Student: Which surface does this antibody Fv cover on its target, the PrpR N-terminal domain-containing protein from Clostridioides difficile?

Target: MKEILVIAPTKGTYEKSIHIVKKNKYTNIDVVFGNLKEGIPLAEKSINHGTRIIISRGGTYNMLKATYNIPIVEIKVDAYDIIKSYKEVKKFQRTIWNNWI

Starting design: VH: DVQLQESGPSLVKPSQTLSLTCSVTGDSHRFLGWSWIRKFPGNRLEYMGYVFKSGTTNYNPSLKSRISITRDTSKNQYYLDLNSVTTEDTATYYCANVPLEYWGQGTLVTVSA VL: DIVLTQSPATLSVTPGNSVSLSCRASQSISDYLHWYQQKSHESPRLLIKYASDLESGIPSRFRGRGRGTRFRLSINSVETEDFGMYFCQQSYSEISTFGGGTKLEIK

Modelled complex:
Amino acid sequence: MKEILVIAPTKGTYEKSIHIVKKNKYTNIDVVFGNLKEGIPLAEKSINHGTRIIISRGGTYNMLKATYNIPIVEIKVDAYDIIKSYKEVKKFQRTIWNNWI
Amino acid sequence: DVQLQESGPSLVKPSQTLSLTCSVTGDSHRFLGWSWIRKFPGNRLEYMGYVFKSGTTNYNPSLKSRISITRDTSKNQYYLDLNSVTTEDTATYYCANVPLEYWGQGTLVTVSA
Amino acid sequence: DIVLTQSPATLSVTPGNSVSLSCRASQSISDYLHWYQQKSHESPRLLIKYASDLESGIPSRFRGRGRGTRFRLSINSVETEDFGMYFCQQSYSEISTFGGGTKLEIK
């Protein structure tokens, strides 16, 4: 299971997320398609199998953010925000590490 | 390394159901789903609908309840059924993956009395 | 429906010259615009994804640009194998739409 999960609620976001992940050669990101009702089961399964950060959009993002304590990062404009979210993830992980040292 | 091929009748009578098969060979593990597209005389392209690997479908509203797209993943085959056809459904029919990266060669279907 | 309007309908060019093809969307589609080439008796061939991302195996003389409602495909130094139909396609909506096409023909 990969560290980062993108839960894409629309076909367009799903397709573009796959494109961005492939184009940037990210190997630690999974992308799944899931609407509001599908988002929670997908997140739960993924977290149980090693996912530590979820990237999502819109109502699915809001619901996941309200449900889980792990980092939930928003795609606000389009799937190019996956790149920003990935940078945010790295910054967050570095902060946790620094607090332990 | 991936090929899509349409098969089915080339002639269908008005009011009948047009049924086509898309057969996929090679490594399609990267496909998100399968689409049907048609090209009318005069070069107008119309996206008809898709089915995801999960079985989730979505159809062009212009086809309303006439269209059905189904799959048999064990055979790596994907199907188009278009009910109650008219001569206006005469077109070249293509299957393609989701997203539209790989296309079959297309099959001309004529609807004529 | 999101209407894509391609212009010109036909474009005549001498090989070696450069051309630019237009696609306009009836509403903003961000960069969810893709370009295809279709030669006679062939299926469409994907050239460019997301306005500007060149598909693998496509010659670098093809270049796309645009965002929102206005998009262009440029072909620098047209070669004889480039003649045929060119279509834009939007993937912003759940069900895609296509432009009416531009025929690129030898002058």
């Amino acid at each position: 299971m990969k560290e980062i999960l993108v839960i894409a609620p629309t076909k367009g976001t799903y397709e573009k997320s796959i494109h961005i992940v492939k184009k940037n050669k990210y190997t630690n990101i999974d992308v799944v398609f899931g609407n509001l009702k599908e988002g929670i089961p997908l997140a739960e399964k993924s977290i149980n199998h090693g996912t530590r950060i979820i990237i999502s959009r819109g109502g699915t993002y809001n619901m996941l953010k309200a449900t889980y304590n792990i980092p939930i990062v928003e795609i606000k404009v389009d799937a190019y925000d996956i790149i920003k979210s990935y940078k945010e993830v790295k910054k967050f992980q570095r902060t946790i590490w620094n607090n332990w040292i | 390394d991936v090929q899509l091929q349409e098969s089915g009748p080339s002639l269908v009578k008005p009011s009948q159901t047009l049924s086509l098969t898309c057969s996929v060979t090679g490594d399609s593990h990267r496909f998100l789903g399968w689409s049907w597209i048609r090209k009318f005389p005069g070069n107008r392209l119309e996206y008809m609908g898709y089915v995801f690997k999960s079985g989730t479908t979505n159809y062009n509203p212009s086809l309303k309840s006439r269209i059905s797209i189904t799959r048999d993943t064990s055979k790596n085959q994907y199907y188009l059924d278009l009910n109650s056809v008219t001569t206006e459904d005469t077109a070249t029919y293509y299957c393609a993956n989701v997203p539209l990266e790989y296309w079959g060669q297309g099959t001309l279907v004529t609807v004529s009395a | 429906d999101i209407v894509l309007t391609q212009s010109p309908a036909t474009l005549s060019v001498t090989p070696g010259n450069s051309v630019s093809l237009s696609c306009r969307a009836s509403q903003s589609i961000s960069d969810y615009l893709h370009w295809y080439q279709q030669k006679s008796h062939e299926s469409p061939r994907l050239l460019i994804k997301y306005a500007s991302d060149l598909e693998s195996g496509i010659p670098s003389r093809f270049r796309g640009r645009g965002r929102g409602t206005r998009f262009r495909l440029s072909i620098n130094s047209v070669e004889t194998e480039d003649f045929g139909m060119y279509f834009c396609q939007q993937s912003y909506s759940e069900i895609s739409t296509f432009g009416g096409g531009t025929k690129l023909e030898i002058k």

Tutor: It mainly covers a helix running from Lys11 to Lys23, plus Phe33 on a strand and Asp78 in a loop. The structures are models, so every effect on binding is a prediction. Numbering is sequential along each chain. Binder residues carry HC or LC, for heavy or light chain, and unlabelled residues are the target's.

Student: What does the first step, HC Y50R in CDR-H2, do?

Tutor: It ranks far worse than the start. HC Tyr50 rests against Lys11, whereas the arginine variant has no reliable pose. A positive charge beside that lysine is plausibly unwelcome.

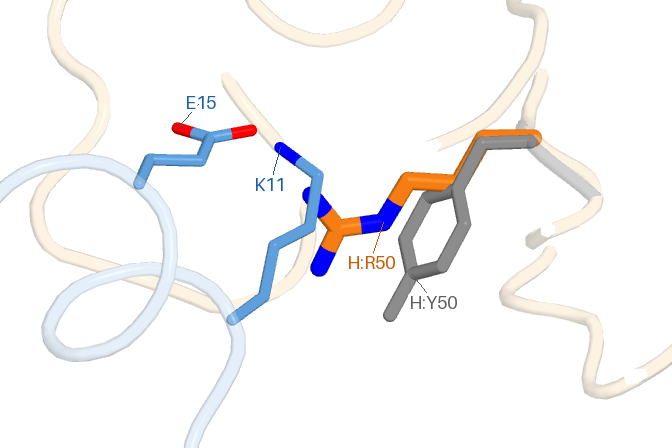
HC Y50R near Lys11 and Glu15, overlaid on the earlier pose, with the old side chain gray, the new one orange and target residues blue. Only one of the repeated predictions is pictured each time, with dashes for its possible hydrogen bonds; a bond that most other predictions lack is treated as absent in the text.

Student: And HC Y50V?

Tutor: That is predicted to be very damaging too, again with no dependable placement. Valine is uncharged, so losing the ring's broad surface against Lys11 may be the shared problem.

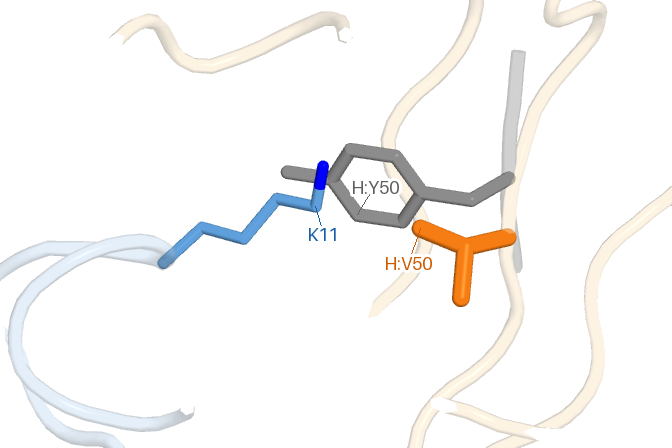
HC Y50V beside Lys11.

Student: What about HC Y50F/LC E94D?

Tutor: The pair ranks better and becomes the best design so far. HC Phe50 still lies against Lys11, suggesting that the hydroxyl is dispensable. In CDR-L3, the shorter LC Asp94 keeps glutamate's hydrogen bond to the Lys11 backbone. Elsewhere, LC Ser30 gains a hydrogen bond to Asp78, and LC Asp31 meets Tyr80. Neither edit can be credited alone.

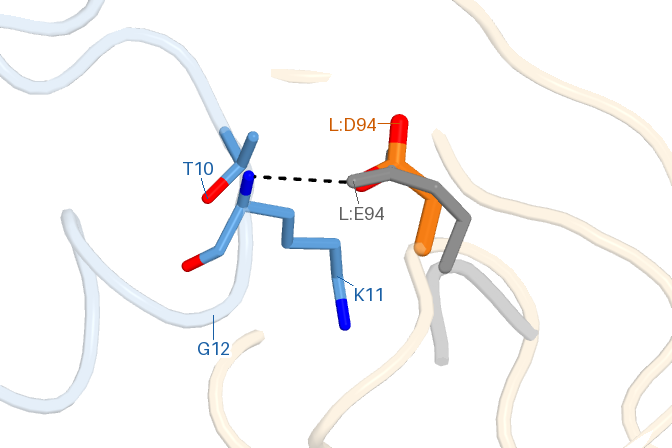
LC E94D with Thr10, Lys11 and Gly12.

Student: How does HC V98E/LC S91D fare on that design?

Tutor: Far worse. HC Val98 in CDR-H3 leans on Lys11, and LC Ser91 in CDR-L3 only grazes Gly12 and Glu15. Both new acids form salt bridges with Lys11, but both also sit near Glu15. Repulsion there, or the cost of burying charge, may outweigh the attraction.

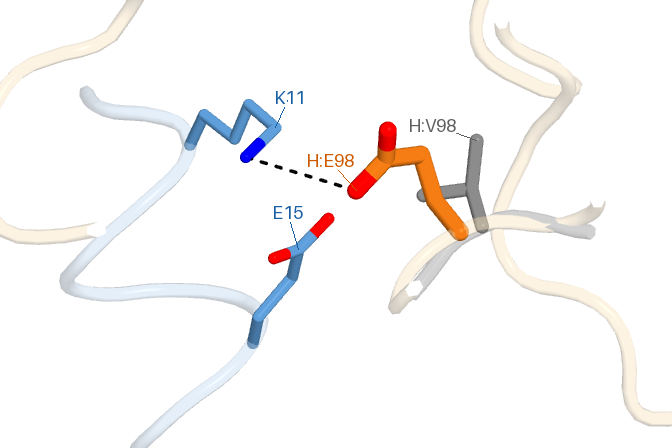
HC V98E with Lys11 and Glu15.

Student: And HC P99I/LC Y32G/LC S91E?

Tutor: These are predicted to be very harmful, and the pose becomes uncertain. They replace the CDR-H3 proline that touches Glu15, remove the CDR-L1 ring covering Gly12 and Lys16, and again put an acid near Glu15. Any of these could be responsible.

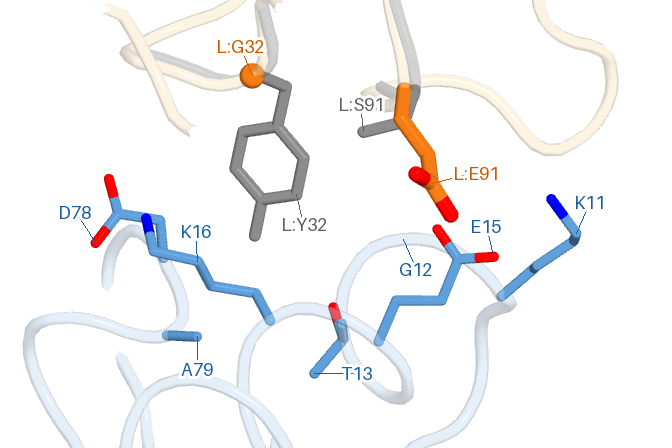
LC Y32G/LC S91E overlaid on the earlier pose, near Lys11, Gly12, Glu15 and Lys16.

Student: What about a positive charge, HC V98K?

Tutor: It ranks far worse, with no trustworthy pose. Lysine might pair with Glu15, but it replaces a valine lying against Lys11. With opposite target charges so close together, I infer that a neutral side chain fits best.

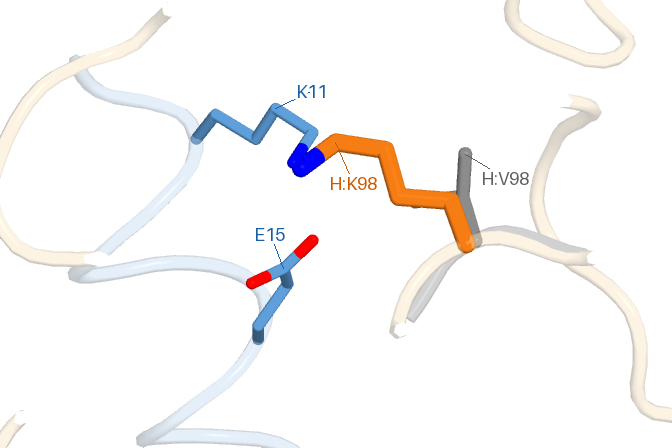
HC V98K overlaid on the earlier pose, with Lys11 and Glu15.

Student: What happens with HC L32Q in CDR-H1?

Tutor: It is predicted to be advantageous and is carried forward. Leucine touches Tyr14 and Ile18. Glutamine keeps Tyr14, reaches Val32 and hydrogen-bonds to the backbone of Val31 and Phe33. HC Ser54 and HC Thr56 gain hydrogen bonds to Glu38, while LC Ser30 and LC Arg67 lose Asp78. The binder seems to shift toward the strand, so the gain need not come from glutamine's own bonds.

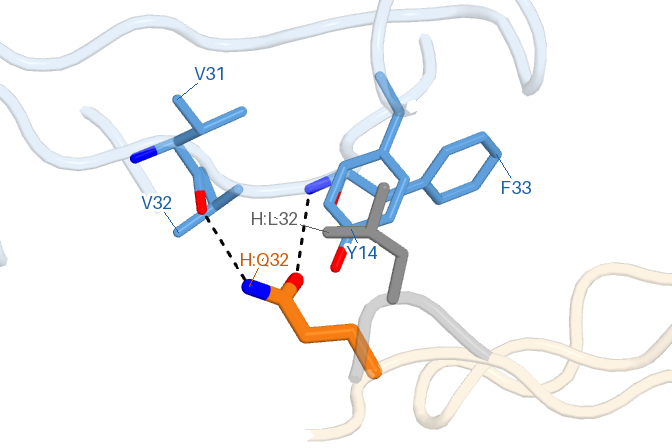
HC L32Q with Tyr14, Val31, Val32 and Phe33, the old binder overlaid on the new pose.

Student: And HC S54W/HC T56N/LC D53N?

Tutor: That ranks worse than the best design so far. In CDR-H2, tryptophan reaches Leu42 and asparagine stays against Phe33, but neither bonds to Glu38. In CDR-L2, LC Asp53 has a salt bridge to Lys23 and a hydrogen bond to His19. Asparagine still touches His19 but offers Lys23 just a neutral hydrogen bond. Weaker polar pairing at either site could explain the drop.

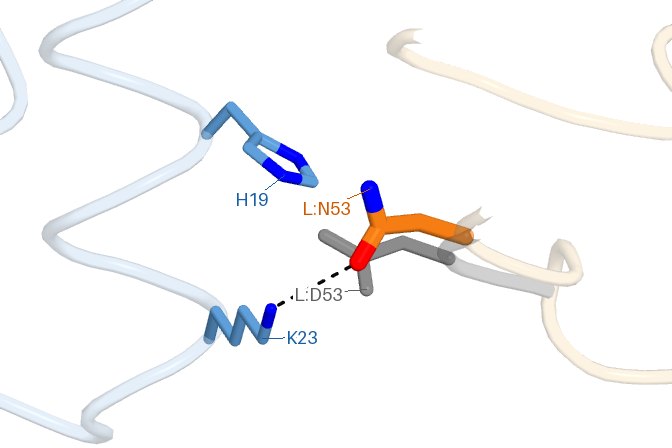
LC D53N with His19 and Lys23.

Student: How about HC V98L?

Tutor: It is predicted to be tolerated, without a gain, so valine stays. Valine now touches Lys11, Tyr14 and Glu15, while leucine keeps only Lys11. Staying nonpolar seems to matter more than exact shape.

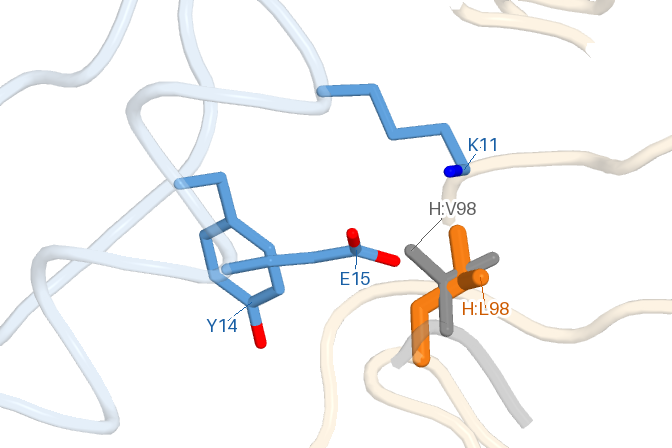
HC V98L with Lys11, Tyr14 and Glu15.

Student: What do HC F31I/LC Y32D/LC S96D do?

Tutor: Together they are predicted to be helpful, giving a new best design so far. In CDR-H1, neither HC Phe31 nor its replacement makes lasting contact with the target. LC Asp32 turns tyrosine's packing on Lys16 into a salt bridge. In CDR-L3, LC Ser96 only brushes Lys11, whereas aspartate forms a salt bridge with it despite lying near Glu15. Matching the lysines is a likely benefit, though no edit is isolated.

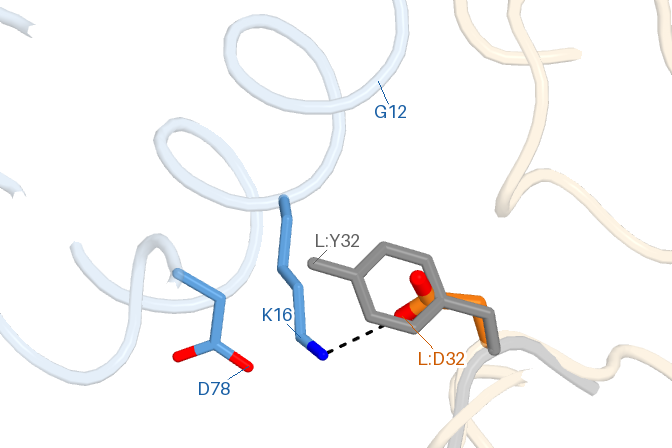
LC Y32D with Gly12, Lys16 and Asp78.

Student: And HC S54E/LC D31N/LC D53K?

Tutor: The combination ranks worse. HC Glu54 lies against Phe33, Gly34 and Glu38 without serine's hydrogen bond. In CDR-L1, LC Asn31 loses aspartate's salt bridge to Lys16 and its contact with Tyr80. LC Lys53 puts a like charge beside Lys23. Each plausibly spoils the charge match.

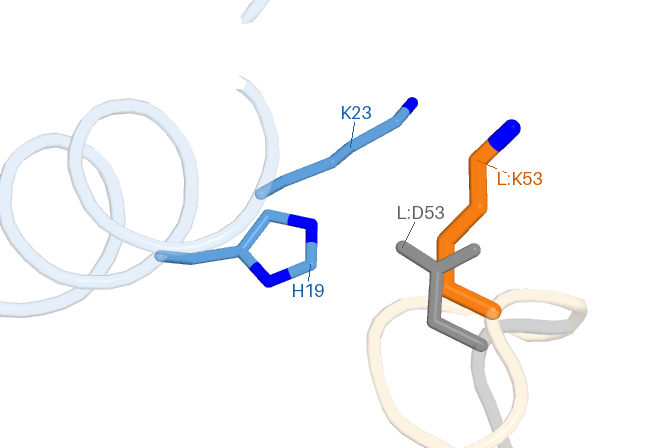
LC D53K with His19 and Lys23.

Student: What about HC S54Y alone?

Tutor: It ranks about the same, and serine is kept. Tyrosine gives up the hydrogen bond to Glu38 and only skims Glu38 and Leu42. That bond therefore looks dispensable, which points toward the other edits in the combinations that changed this position.

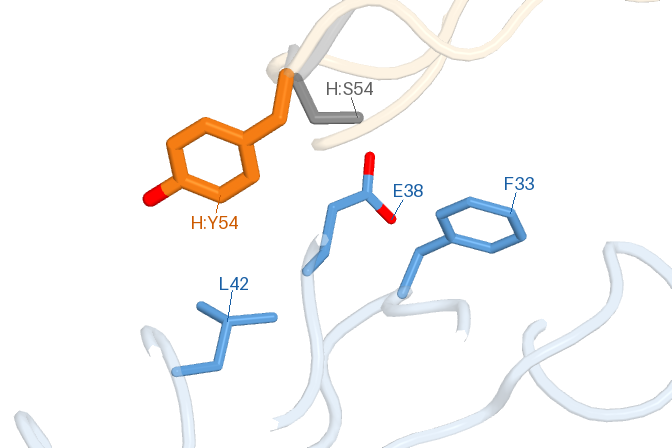
HC S54Y with Phe33, Glu38 and Leu42.

Student: How does HC Q32E/LC D31N/LC D53T do?

Tutor: It is predicted to be harmful. HC Glu32 stays against Tyr14, trading glutamine's bond to the Val31 backbone for one to the Phe33 backbone. LC Asn31 holds Lys16 by a hydrogen bond instead of a salt bridge, and LC Thr53 touches His19 but loses Lys23. Removing acids from these lysines is a recurring suspect, though the new glutamate may contribute.

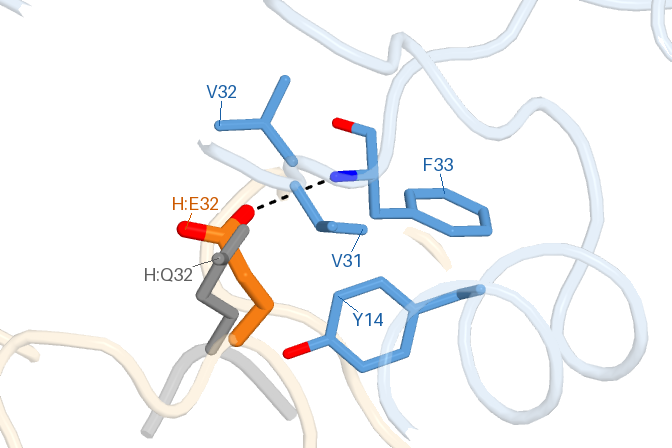
HC Q32E with Tyr14, Val31, Val32 and Phe33.

Student: And HC F52L/LC Y50L/LC D94S?

Tutor: This ranks far worse, leaving no convincing pose. HC Phe52 in CDR-H2 spans Lys11, Tyr14 and Phe33. LC Tyr50 in CDR-L2 covers Lys16 and His19 and hydrogen-bonds to the Lys16 backbone. Leucines probably cannot replace those flat surfaces, and serine may not keep LC Asp94's hold on the Lys11 backbone.

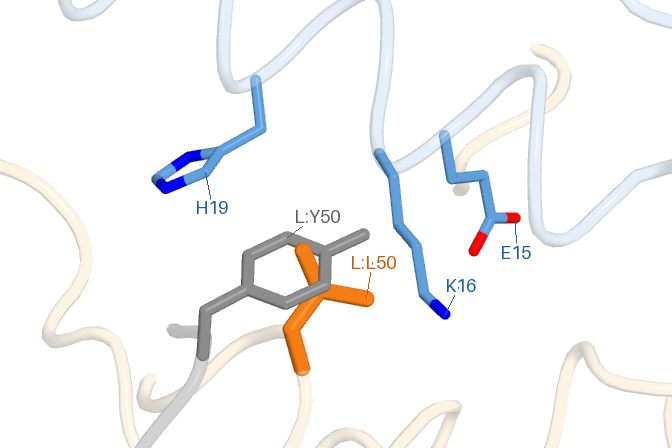
LC Y50L with Glu15, Lys16 and His19.

Student: What about HC P99K/LC Y50T/LC D94E?

Tutor: The prediction is severe damage, with the placement again unresolved. Glutamate at LC 94 bonds to the Lys11 backbone in the starting design, so I suspect more the loss of HC Pro99 against Glu15 or of the LC Tyr50 ring. Their separate effects are unknown.

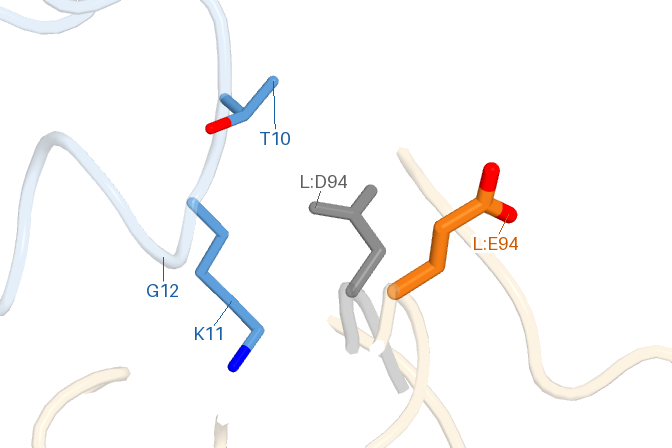
LC D94E overlaid on the earlier pose, with Thr10, Lys11 and Gly12.

Student: And HC Q32G?

Tutor: It is predicted to be harmless but no better, so glutamine stays. Glycine loses the bond to the Val31 backbone and scarcely reaches Tyr14, so the contacts don't explain the tie. Perhaps the earlier gain comes largely from removing leucine.

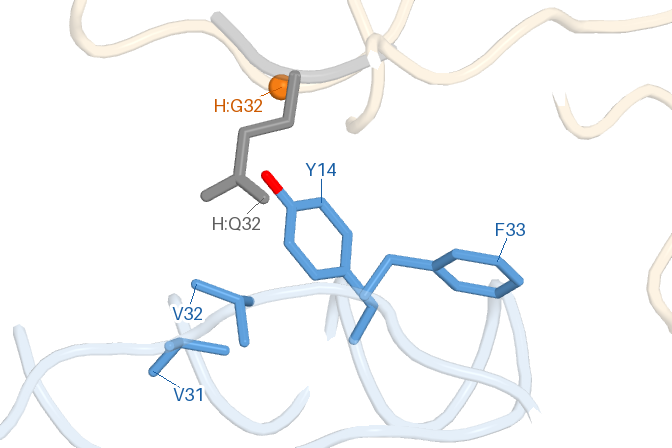
HC Q32G with Tyr14, Val31, Val32 and Phe33.

Student: Which design is best overall, and what does this target want?

Tutor: The one carrying HC F31I/HC L32Q/HC Y50F and LC Y32D/LC E94D/LC S96D. It ranks far better than the start, and its interface is modelled with confidence.

Final design: VH: DVQLQESGPSLVKPSQTLSLTCSVTGDSHRIQGWSWIRKFPGNRLEYMGFVFKSGTTNYNPSLKSRISITRDTSKNQYYLDLNSVTTEDTATYYCANVPLEYWGQGTLVTVSA VL: DIVLTQSPATLSVTPGNSVSLSCRASQSISDDLHWYQQKSHESPRLLIKYASDLESGIPSRFRGRGRGTRFRLSINSVETEDFGMYFCQQSYSDIDTFGGGTKLEIK

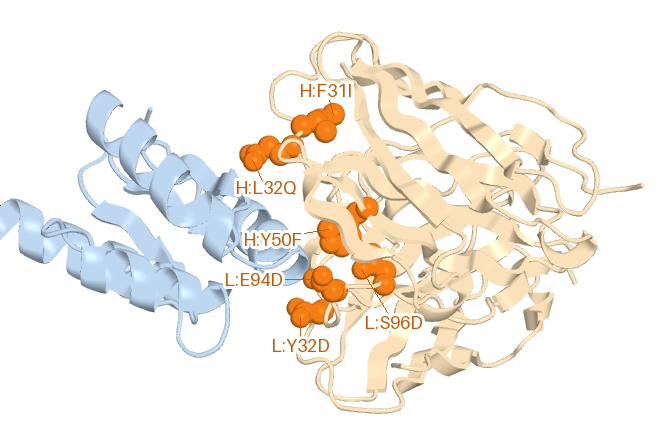
The final complex, with the target pale blue, the binder pale orange and side chains that differ from the start as orange spheres.

Tutor: The predictions favor surrounding the helix's lysines with rings and well-placed acids. Lys11 takes aromatics at HC 50 and HC 52, valine or leucine at HC 98, and aspartates at LC 94 and LC 96. Lys16 takes aspartates at LC 31 and LC 32, LC Tyr50 covers Lys16 and His19, and LC Asp53 pairs with Lys23. Proline at HC 99 is worth keeping against Glu15. The evidence is firmest for HC 50 and HC 98, since the others change only in combinations.

Toward the strand there is more freedom: glutamine or glycine suits HC 32, and serine or tyrosine suits HC 54. The predictions argue against losing the ring at HC 50, placing positive charge beside Lys11, or stripping the acids facing Lys16 and Lys23. They also discourage acids at HC 98 and LC 91, close to Glu15, even when these reach Lys11.